Fitting a nanobody to the helices of a DUF86 protein

How can a binder grip a helical surface where oily side chains lie among charged and polar ones? It must cover the former without stranding the latter away from water or bonding partners. That is the problem at this site on a bacterial DUF86 domain-containing protein. All structures and binding outcomes here are computed, not measured.

Target: MKDLLCEYYKNLVQSIQWLEKSFQRCQGIAPDSEENIEKLETFAARFSRSVDILINKFLRSLDLAELESVERRLDSVIRAEKRGFVENYEELIELKNLRNELAHEYLEELFLQKIALVEEYSKKLFQIVQRIDWYMKNSNFCE

Starting nanobody: QVQLQESGGGLVQAGGSLRLSCAASGNIRSILGMGWYRQAPGKEREFVAAIGIFGGTDYADSVKGRFTISRDNAKNTVYLQMNSLKPEDTAVYYCASSDRSYWGQGTQVTVSS

Here is the predicted structure of the unmutated complex.
Amino acid sequence: MKDLLCEYYKNLVQSIQWLEKSFQRCQGIAPDSEENIEKLETFAARFSRSVDILINKFLRSLDLAELESVERRLDSVIRAEKRGFVENYEELIELKNLRNELAHEYLEELFLQKIALVEEYSKKLFQIVQRIDWYMKNSNFCE
Amino acid sequence: QVQLQESGGGLVQAGGSLRLSCAASGNIRSILGMGWYRQAPGKEREFVAAIGIFGGTDYADSVKGRFTISRDNAKNTVYLQMNSLKPEDTAVYYCASSDRSYWGQGTQVTVSS
Repeated sequence: MKDLLCEYYKNLVQSIQWLEKSFQRCQGIAPDSEENIEKLETFAARFSRSVDILINKFLRSLDLAELESVERRLDSVIRAEKRGFVENYEELIELKNLRNELAHEYLEELFLQKIALVEEYSKKLFQIVQRIDWYMKNSNFCE
Repeated sequence: QVQLQESGGGLVQAGGSLRLSCAASGNIRSILGMGWYRQAPGKEREFVAAIGIFGGTDYADSVKGRFTISRDNAKNTVYLQMNSLKPEDTAVYYCASSDRSYWGQGTQVTVSS
């Protein structure tokens, strides 16, 4: 459990580094060329991967390493608020919902409408992972 | 309120190197990343390099391989190591937050032939 937790934490941080690159590249660009659309698609994909690692792997593995119940999927999200990773656990639900919408969106017009939310929600995700980094350093799980 | 302060500019011969620093102070927890922009006389301000709080980097094509951005979280400082400088790199270099809400005053870099 501890080794898996540390692996997921490392993967989360690495995924955030890739997301940061896309976040910076996509500042102020418009979907007015194939190159820019590809940048925006990469940004959305990296956002989605980071959300998946955070919610489906890291938070769940942290609960297991701290001997918490994992009976309900919502429990890990609610517990993240209690741990101080988010102000309100519904922020994590919103991240997951946007990720699901991006994964199922075939129409370019609807996809591009959601890109503004990807930028906004990436800012929230960076702040959440910052709080996680502080928590992990203080808990000594991976050192 | 965040304050950004650049330093390290100056005059250097072509082929030389400079290291710019950008120190952040104030409510620095509101900053999610930092970067460098530059503006030559008569030209628009252009992106140079950026680094996120977790170390994700990006560079303009014109500086890739010559410039390296880095971050010292303990000092809340971002550095731009500029190697193999060309006269075309002559500009005022500005430090900015990644969302471009905060800007420094700029530091002059002049590369002579």

Numbering runs sequentially along each chain, not by an antibody scheme. Every mutation is in the nanobody and is made on the running best, which stays in place unless beaten.

Problem: Does Ile53→Lys make predicted binding stronger or weaker?

Solution: Weaker. This CDR2 residue keeps its backbone hydrogen bond to target Glu20 and its contact with target Gln130, even adding a hydrogen bond there. Partly burying a charge may cost more than that bond repays.

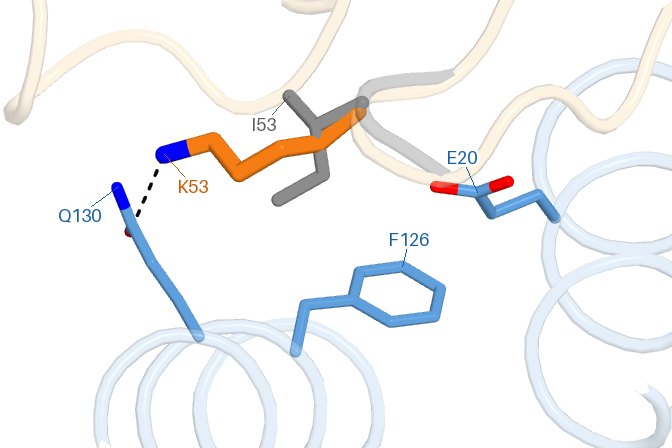
Ile53→Lys near target Glu20, Phe126 and Gln130, with the old side chain gray, the new one orange and target residues blue. Dashes in these pictures mark polar contacts in a single prediction; some don't hold up in repeat predictions, and the text doesn't count them.

Problem: What is the predicted outcome of Gly52→Thr + Gly55→Phe?

Solution: A large reduction, with no reliable docking. In CDR2, Gly52 had grazed target Glu20 and Gln24, while Gly55's backbone bonded to Glu20. Either new side chain could crowd this close approach.

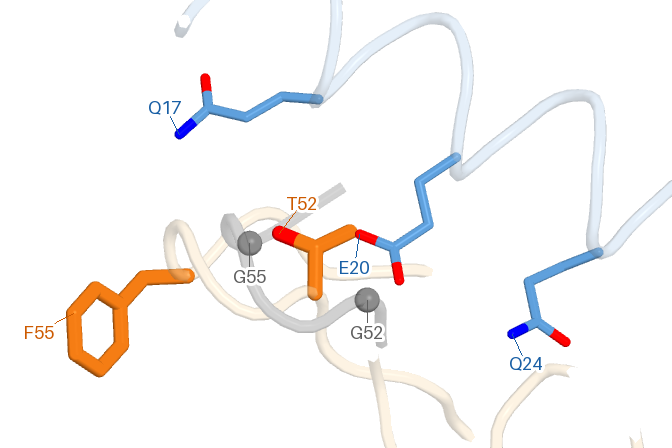
Gly52→Thr + Gly55→Phe near target Gln17, Glu20 and Gln24.

Problem: Would Arg100→Lys leave predicted binding unaffected?

Solution: Yes, essentially. The CDR3 arginine only brushes target Gln27 and Gly28, so little seems lost when lysine makes no lasting contact. Arginine stays.

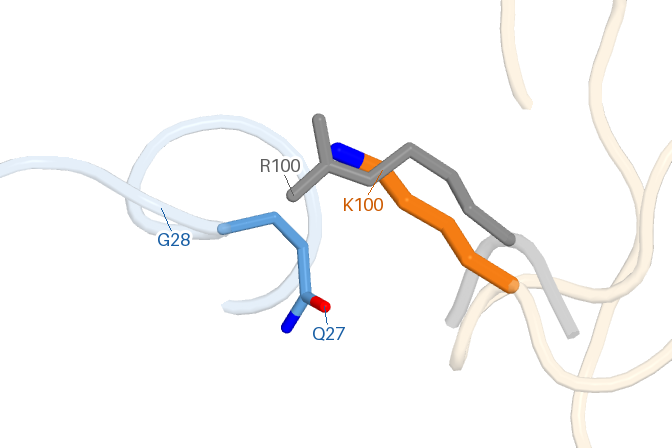
Arg100→Lys beside target Gln27 and Gly28.

Problem: Is Arg100→Gly deleterious to predicted binding?

Solution: Yes. Glycine loses the same faint contacts as lysine, so these cannot explain the difference. Perhaps it makes CDR3 too flexible.

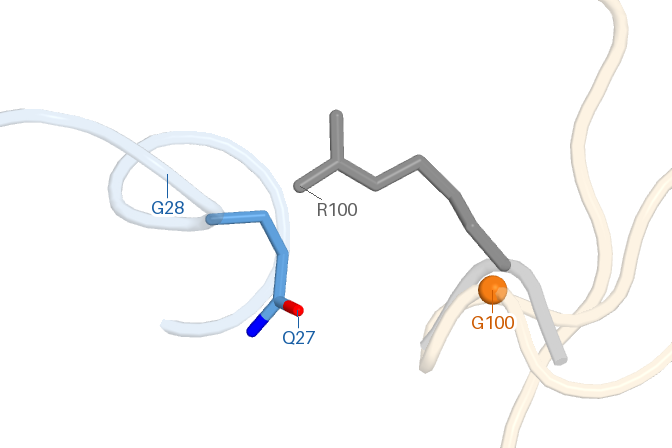
Arg100→Gly beside target Gln27 and Gly28.

Problem: True or false: Asp58→Thr changes predicted binding very little.

Solution: False; it improves, and Thr58 joins the running best. This CDR2 position gives up a salt bridge to target Arg25 but now lies against Lys21, Gln24 and Arg25, hydrogen-bonding to Gln24 through backbone and side chain. Nanobody Lys64 also no longer sits near the like-charged Arg25. A close polar fit apparently outweighs the ion pair.

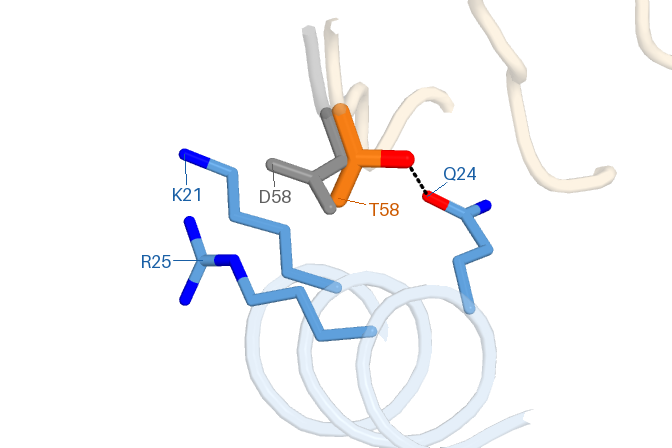
Asp58→Thr with target Lys21, Gln24 and Arg25.

Problem: What is the computed verdict on Phe54→Trp?

Solution: Strongly unfavorable. The CDR2 phenylalanine nestles among target Ile16, Glu20, Val129, Gln130 and Asp133. Tryptophan keeps these neighbors and reaches Val13, but nanobody Thr58 loses target Lys21. The contacts hardly explain so large a drop, though the bigger ring may fit awkwardly.

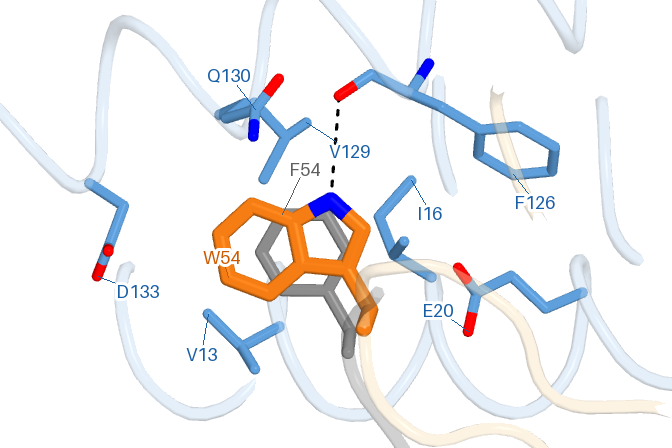
Phe54→Trp among target Val13, Ile16, Glu20, Val129, Gln130 and Asp133.

Problem: Is the Leu32→Arg variant predicted to bind more strongly or more weakly?

Solution: Far more weakly, with no dependable pose. Leucine in CDR1 rests against target Lys123, Phe126 and Gln127. Arginine probably fails by bringing positive charge onto an oily patch beside a lysine.

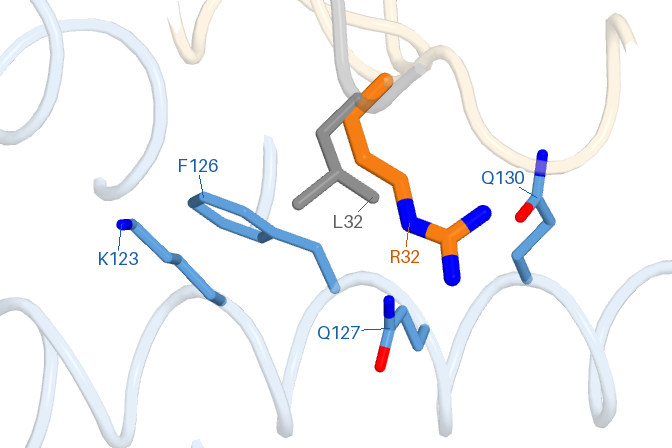
Leu32→Arg overlaid on the earlier pose, near target Lys123, Phe126 and Gln127.

Problem: What does Gly56→Asn do to modelled binding?

Solution: It reduces it sharply. This CDR2 glycine's backbone bonds to target Glu20 and Gln24, whereas asparagine merely touches Gln17. Nanobody Phe54 also loses its backbone bonds to target Gln17 and Glu20. New contacts elsewhere, including nanobody Tyr37 and Phe47 with target Gln24, suggest that the binder shifts to make room.

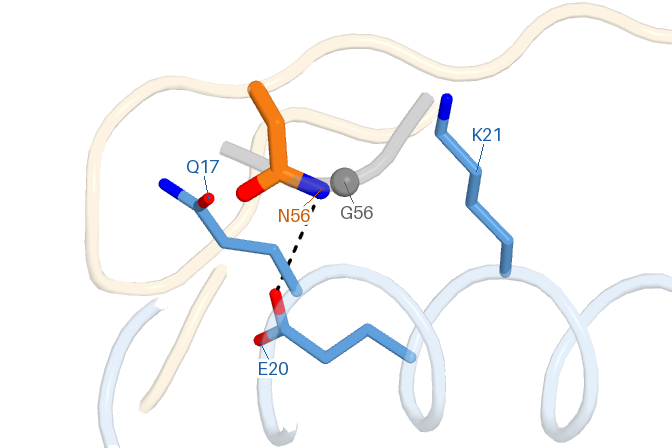
Gly56→Asn near target Gln17, Glu20 and Lys21.

Problem: Would predicted binding be unaffected by Gly56→Leu + Arg100→Asn?

Solution: No, it would plunge, and no convincing complex forms. The mutations are not separated, but the previous step casts suspicion on replacing Gly56, with its backbone bonds, more than on losing Arg100's slight touch with target Gln27.

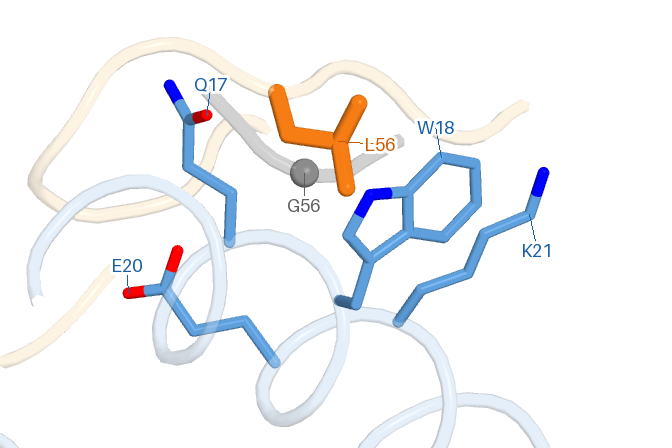
Gly56→Leu near target Gln17, Trp18, Glu20 and Lys21.

Problem: Is Gly55→Arg + Arg100→Leu deleterious in the model?

Solution: No, it is advantageous, and both mutations carry forward. Position 55 keeps its backbone bond to target Glu20, and position 100 still skims target Gln27, so the contacts leave the gain unexplained. Arginine might complement the acidic Glu20, but no salt bridge appears, and neither mutation can claim the credit alone.

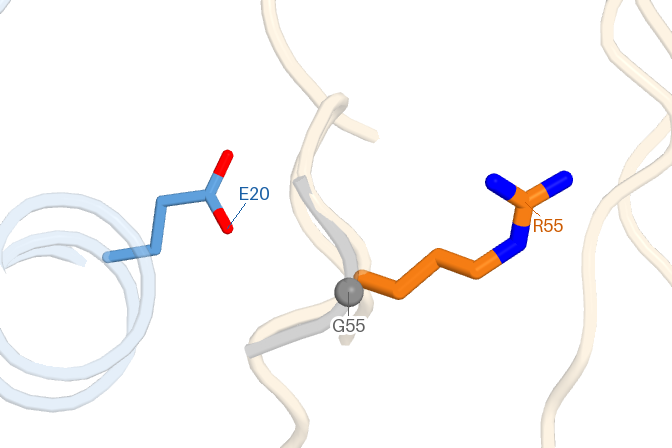
Gly55→Arg beside target Glu20.

Problem: True or false: Leu32→Phe barely alters expected binding.

Solution: False; it improves, and Phe32 enters the running best. Its target neighbors remain Lys123, Phe126 and Gln127. The broader ring plausibly covers Phe126 and the hydrocarbon stem of Lys123 more fully.

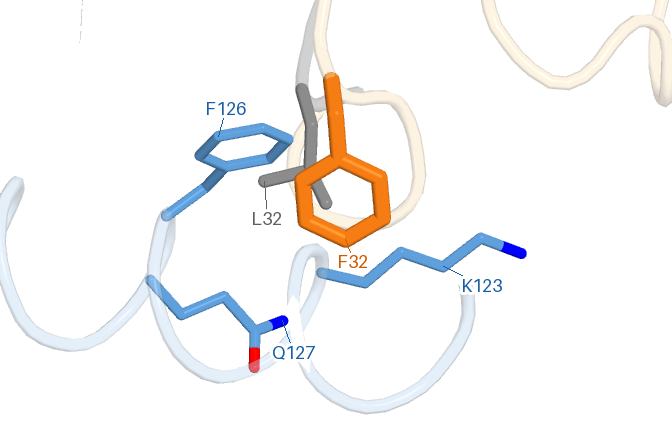
Leu32→Phe against target Lys123, Phe126 and Gln127.

Problem: What is the predicted verdict on Phe32→Arg + Leu100→Gln?

Solution: Very unfavorable, with no trustworthy pose. The mutations remove the ring beside target Phe126 and the leucine that by now leans on target Gln27. Arg32 already did comparable harm alone, making it the likelier cause.

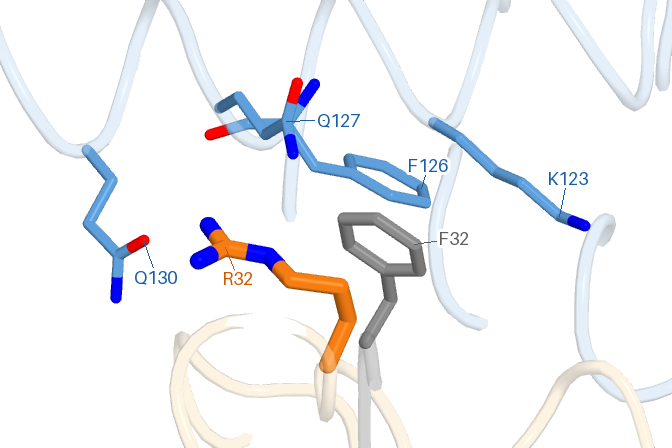
Phe32→Arg overlaid on the earlier pose, near target Lys123, Phe126 and Gln127.

Problem: Stronger or weaker: how is Thr57→Arg + Asp99→Tyr predicted to bind?

Solution: Much weaker, without a settled pose. Thr57 in CDR2 had only grazed target Lys21 and Gln24, while Asp99 in CDR3 touched target Phe23 and formed a salt bridge with Lys123. Losing that bridge could hurt, as could placing arginine near Lys21; this step cannot distinguish them.

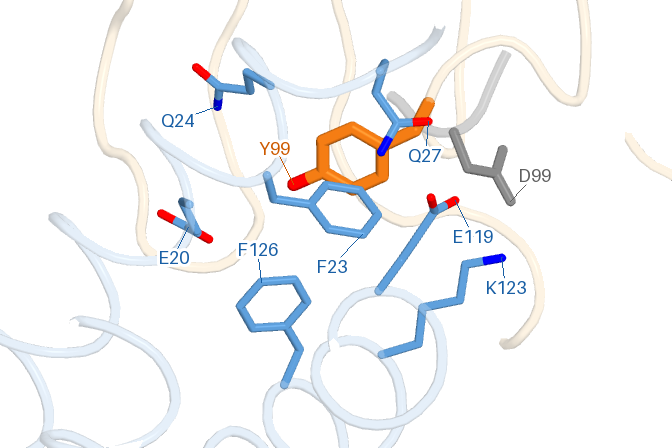
Asp99→Tyr overlaid on the earlier pose, near target Phe23, Glu119, Lys123 and Phe126.

Problem: What is the computed outcome of Ile51→Leu?

Solution: A reduction. Both residues make only glancing contact with target Gln24, which does not explain it. Isoleucine's branching may better support the base of CDR2.

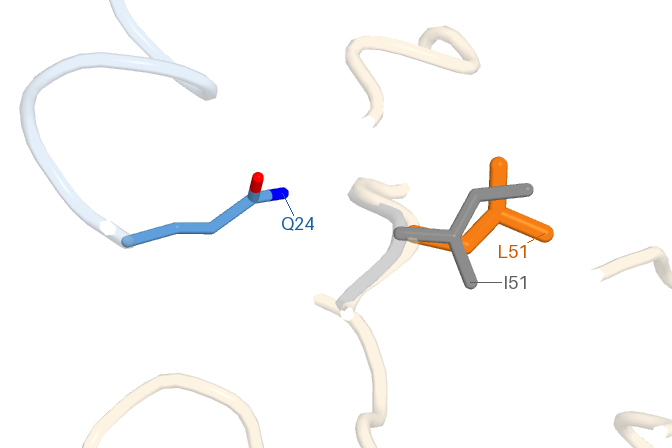
Ile51→Leu near target Gln24.

Problem: Is it true that Gly56→Ser leaves predicted binding unchanged?

Solution: No, it drops. Serine touches target Gln17 and Lys21 and hydrogen-bonds to Glu20, but glycine's backbone bonds disappear, as does the one from nanobody Arg55 to Glu20. Nanobody Tyr37 and Phe47 again meet target Gln24. Even a small side chain seems to displace the loop.

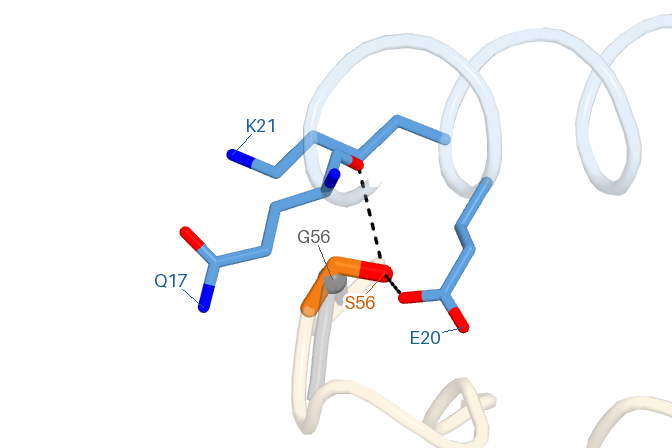
Gly56→Ser near target Gln17, Glu20 and Lys21.

Problem: Does Ser98→Arg + Leu100→Phe harm predicted binding?

Solution: Yes, severely, leaving the docking uncertain. In CDR3, Ser98 had sat against target Phe23 and Leu100 against target Gln27. Both replacements are bulkier, and either might obstruct the fit.

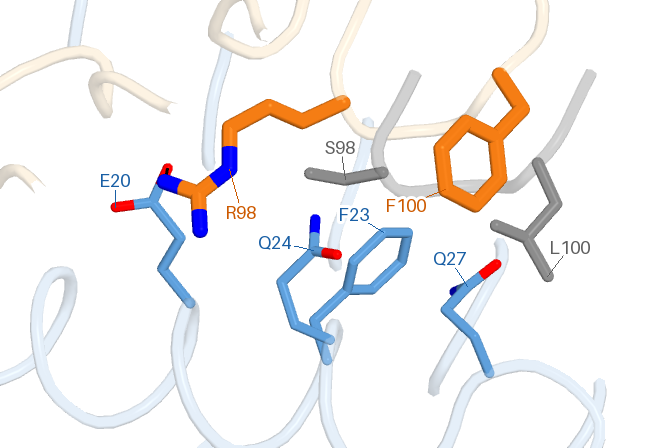
Ser98→Arg + Leu100→Phe near target Glu20, Phe23, Gln24 and Gln27.

Problem: True or false: Arg55→Gly + Leu100→Glu has little effect on modelled binding.

Solution: False; it deteriorates. Gly55 retains the backbone bond to target Glu20, but Glu100 does not stay in touch with target Gln27. Nanobody Thr57 gains a backbone bond to target Lys21, while Phe54 loses contact with target Asp133 and Asp99 loosens against target Lys123. Since both positions change again, their contributions remain entangled.

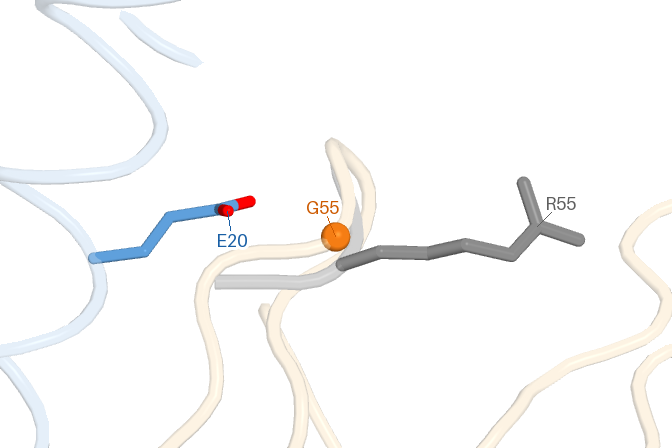
Arg55→Gly beside target Glu20.

Problem: What is the predicted verdict on Phe32→Val + Thr58→Gln?

Solution: Strongly unfavorable. Valine keeps target Lys123 and Phe126 but trades Gln127 for Phe23. Glutamine stays against target Gln24 and Arg25, yet loses Lys21 and threonine's hydrogen bonds to Gln24. Poorer cover at one site and lost bonds at the other could both contribute.

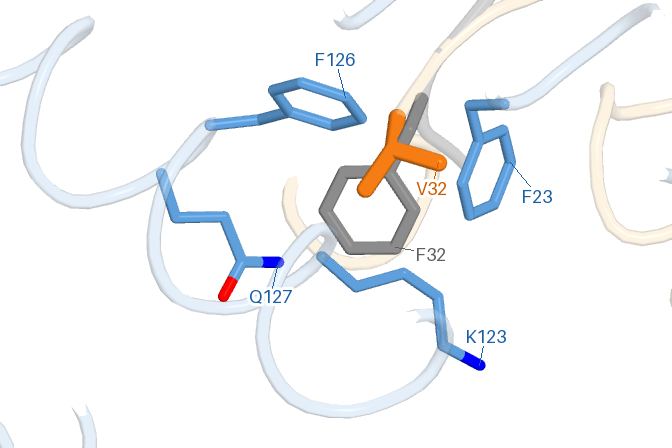
Phe32→Val near target Phe23, Lys123, Phe126 and Gln127.

The best design overall carries Leu32→Phe + Gly55→Arg + Asp58→Thr + Arg100→Leu. It has a confidently modelled interface and is predicted to bind far better than the start.

Final nanobody: QVQLQESGGGLVQAGGSLRLSCAASGNIRSIFGMGWYRQAPGKEREFVAAIGIFRGTTYADSVKGRFTISRDNAKNTVYLQMNSLKPEDTAVYYCASSDLSYWGQGTQVTVSS

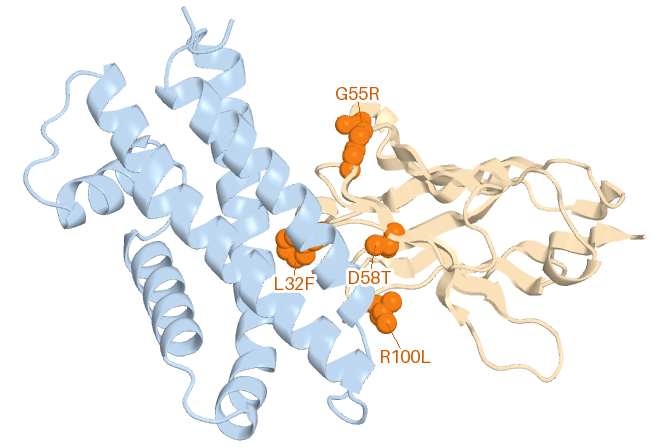
The final complex, with the target pale blue, the nanobody pale orange and the side chains that differ from the start as orange spheres.

What does this target want? The predictions favor a CDR2 whose backbone, from positions 53 to 56, lies close enough to hydrogen-bond with target Glu20. That goes with glycine at 56, isoleucine at 51 and 53, and phenylalanine at 54 beside target Ile16 and Val129. Position 58 does best with threonine, small and polar, bonding to target Gln24. In CDR1, position 32 favors an aromatic ring against target Lys123 and Phe126.

Arg55 and Leu100 are favored as a pair. Ser98 by target Phe23 and Asp99 by target Lys123 seem worth keeping, though neither is tested alone. The predictions argue against positive charge at 32 or 53, tryptophan at 54, glycine at 100, and any of the side chains tried at 56, where new contacts do not appear to repay lost backbone bonds.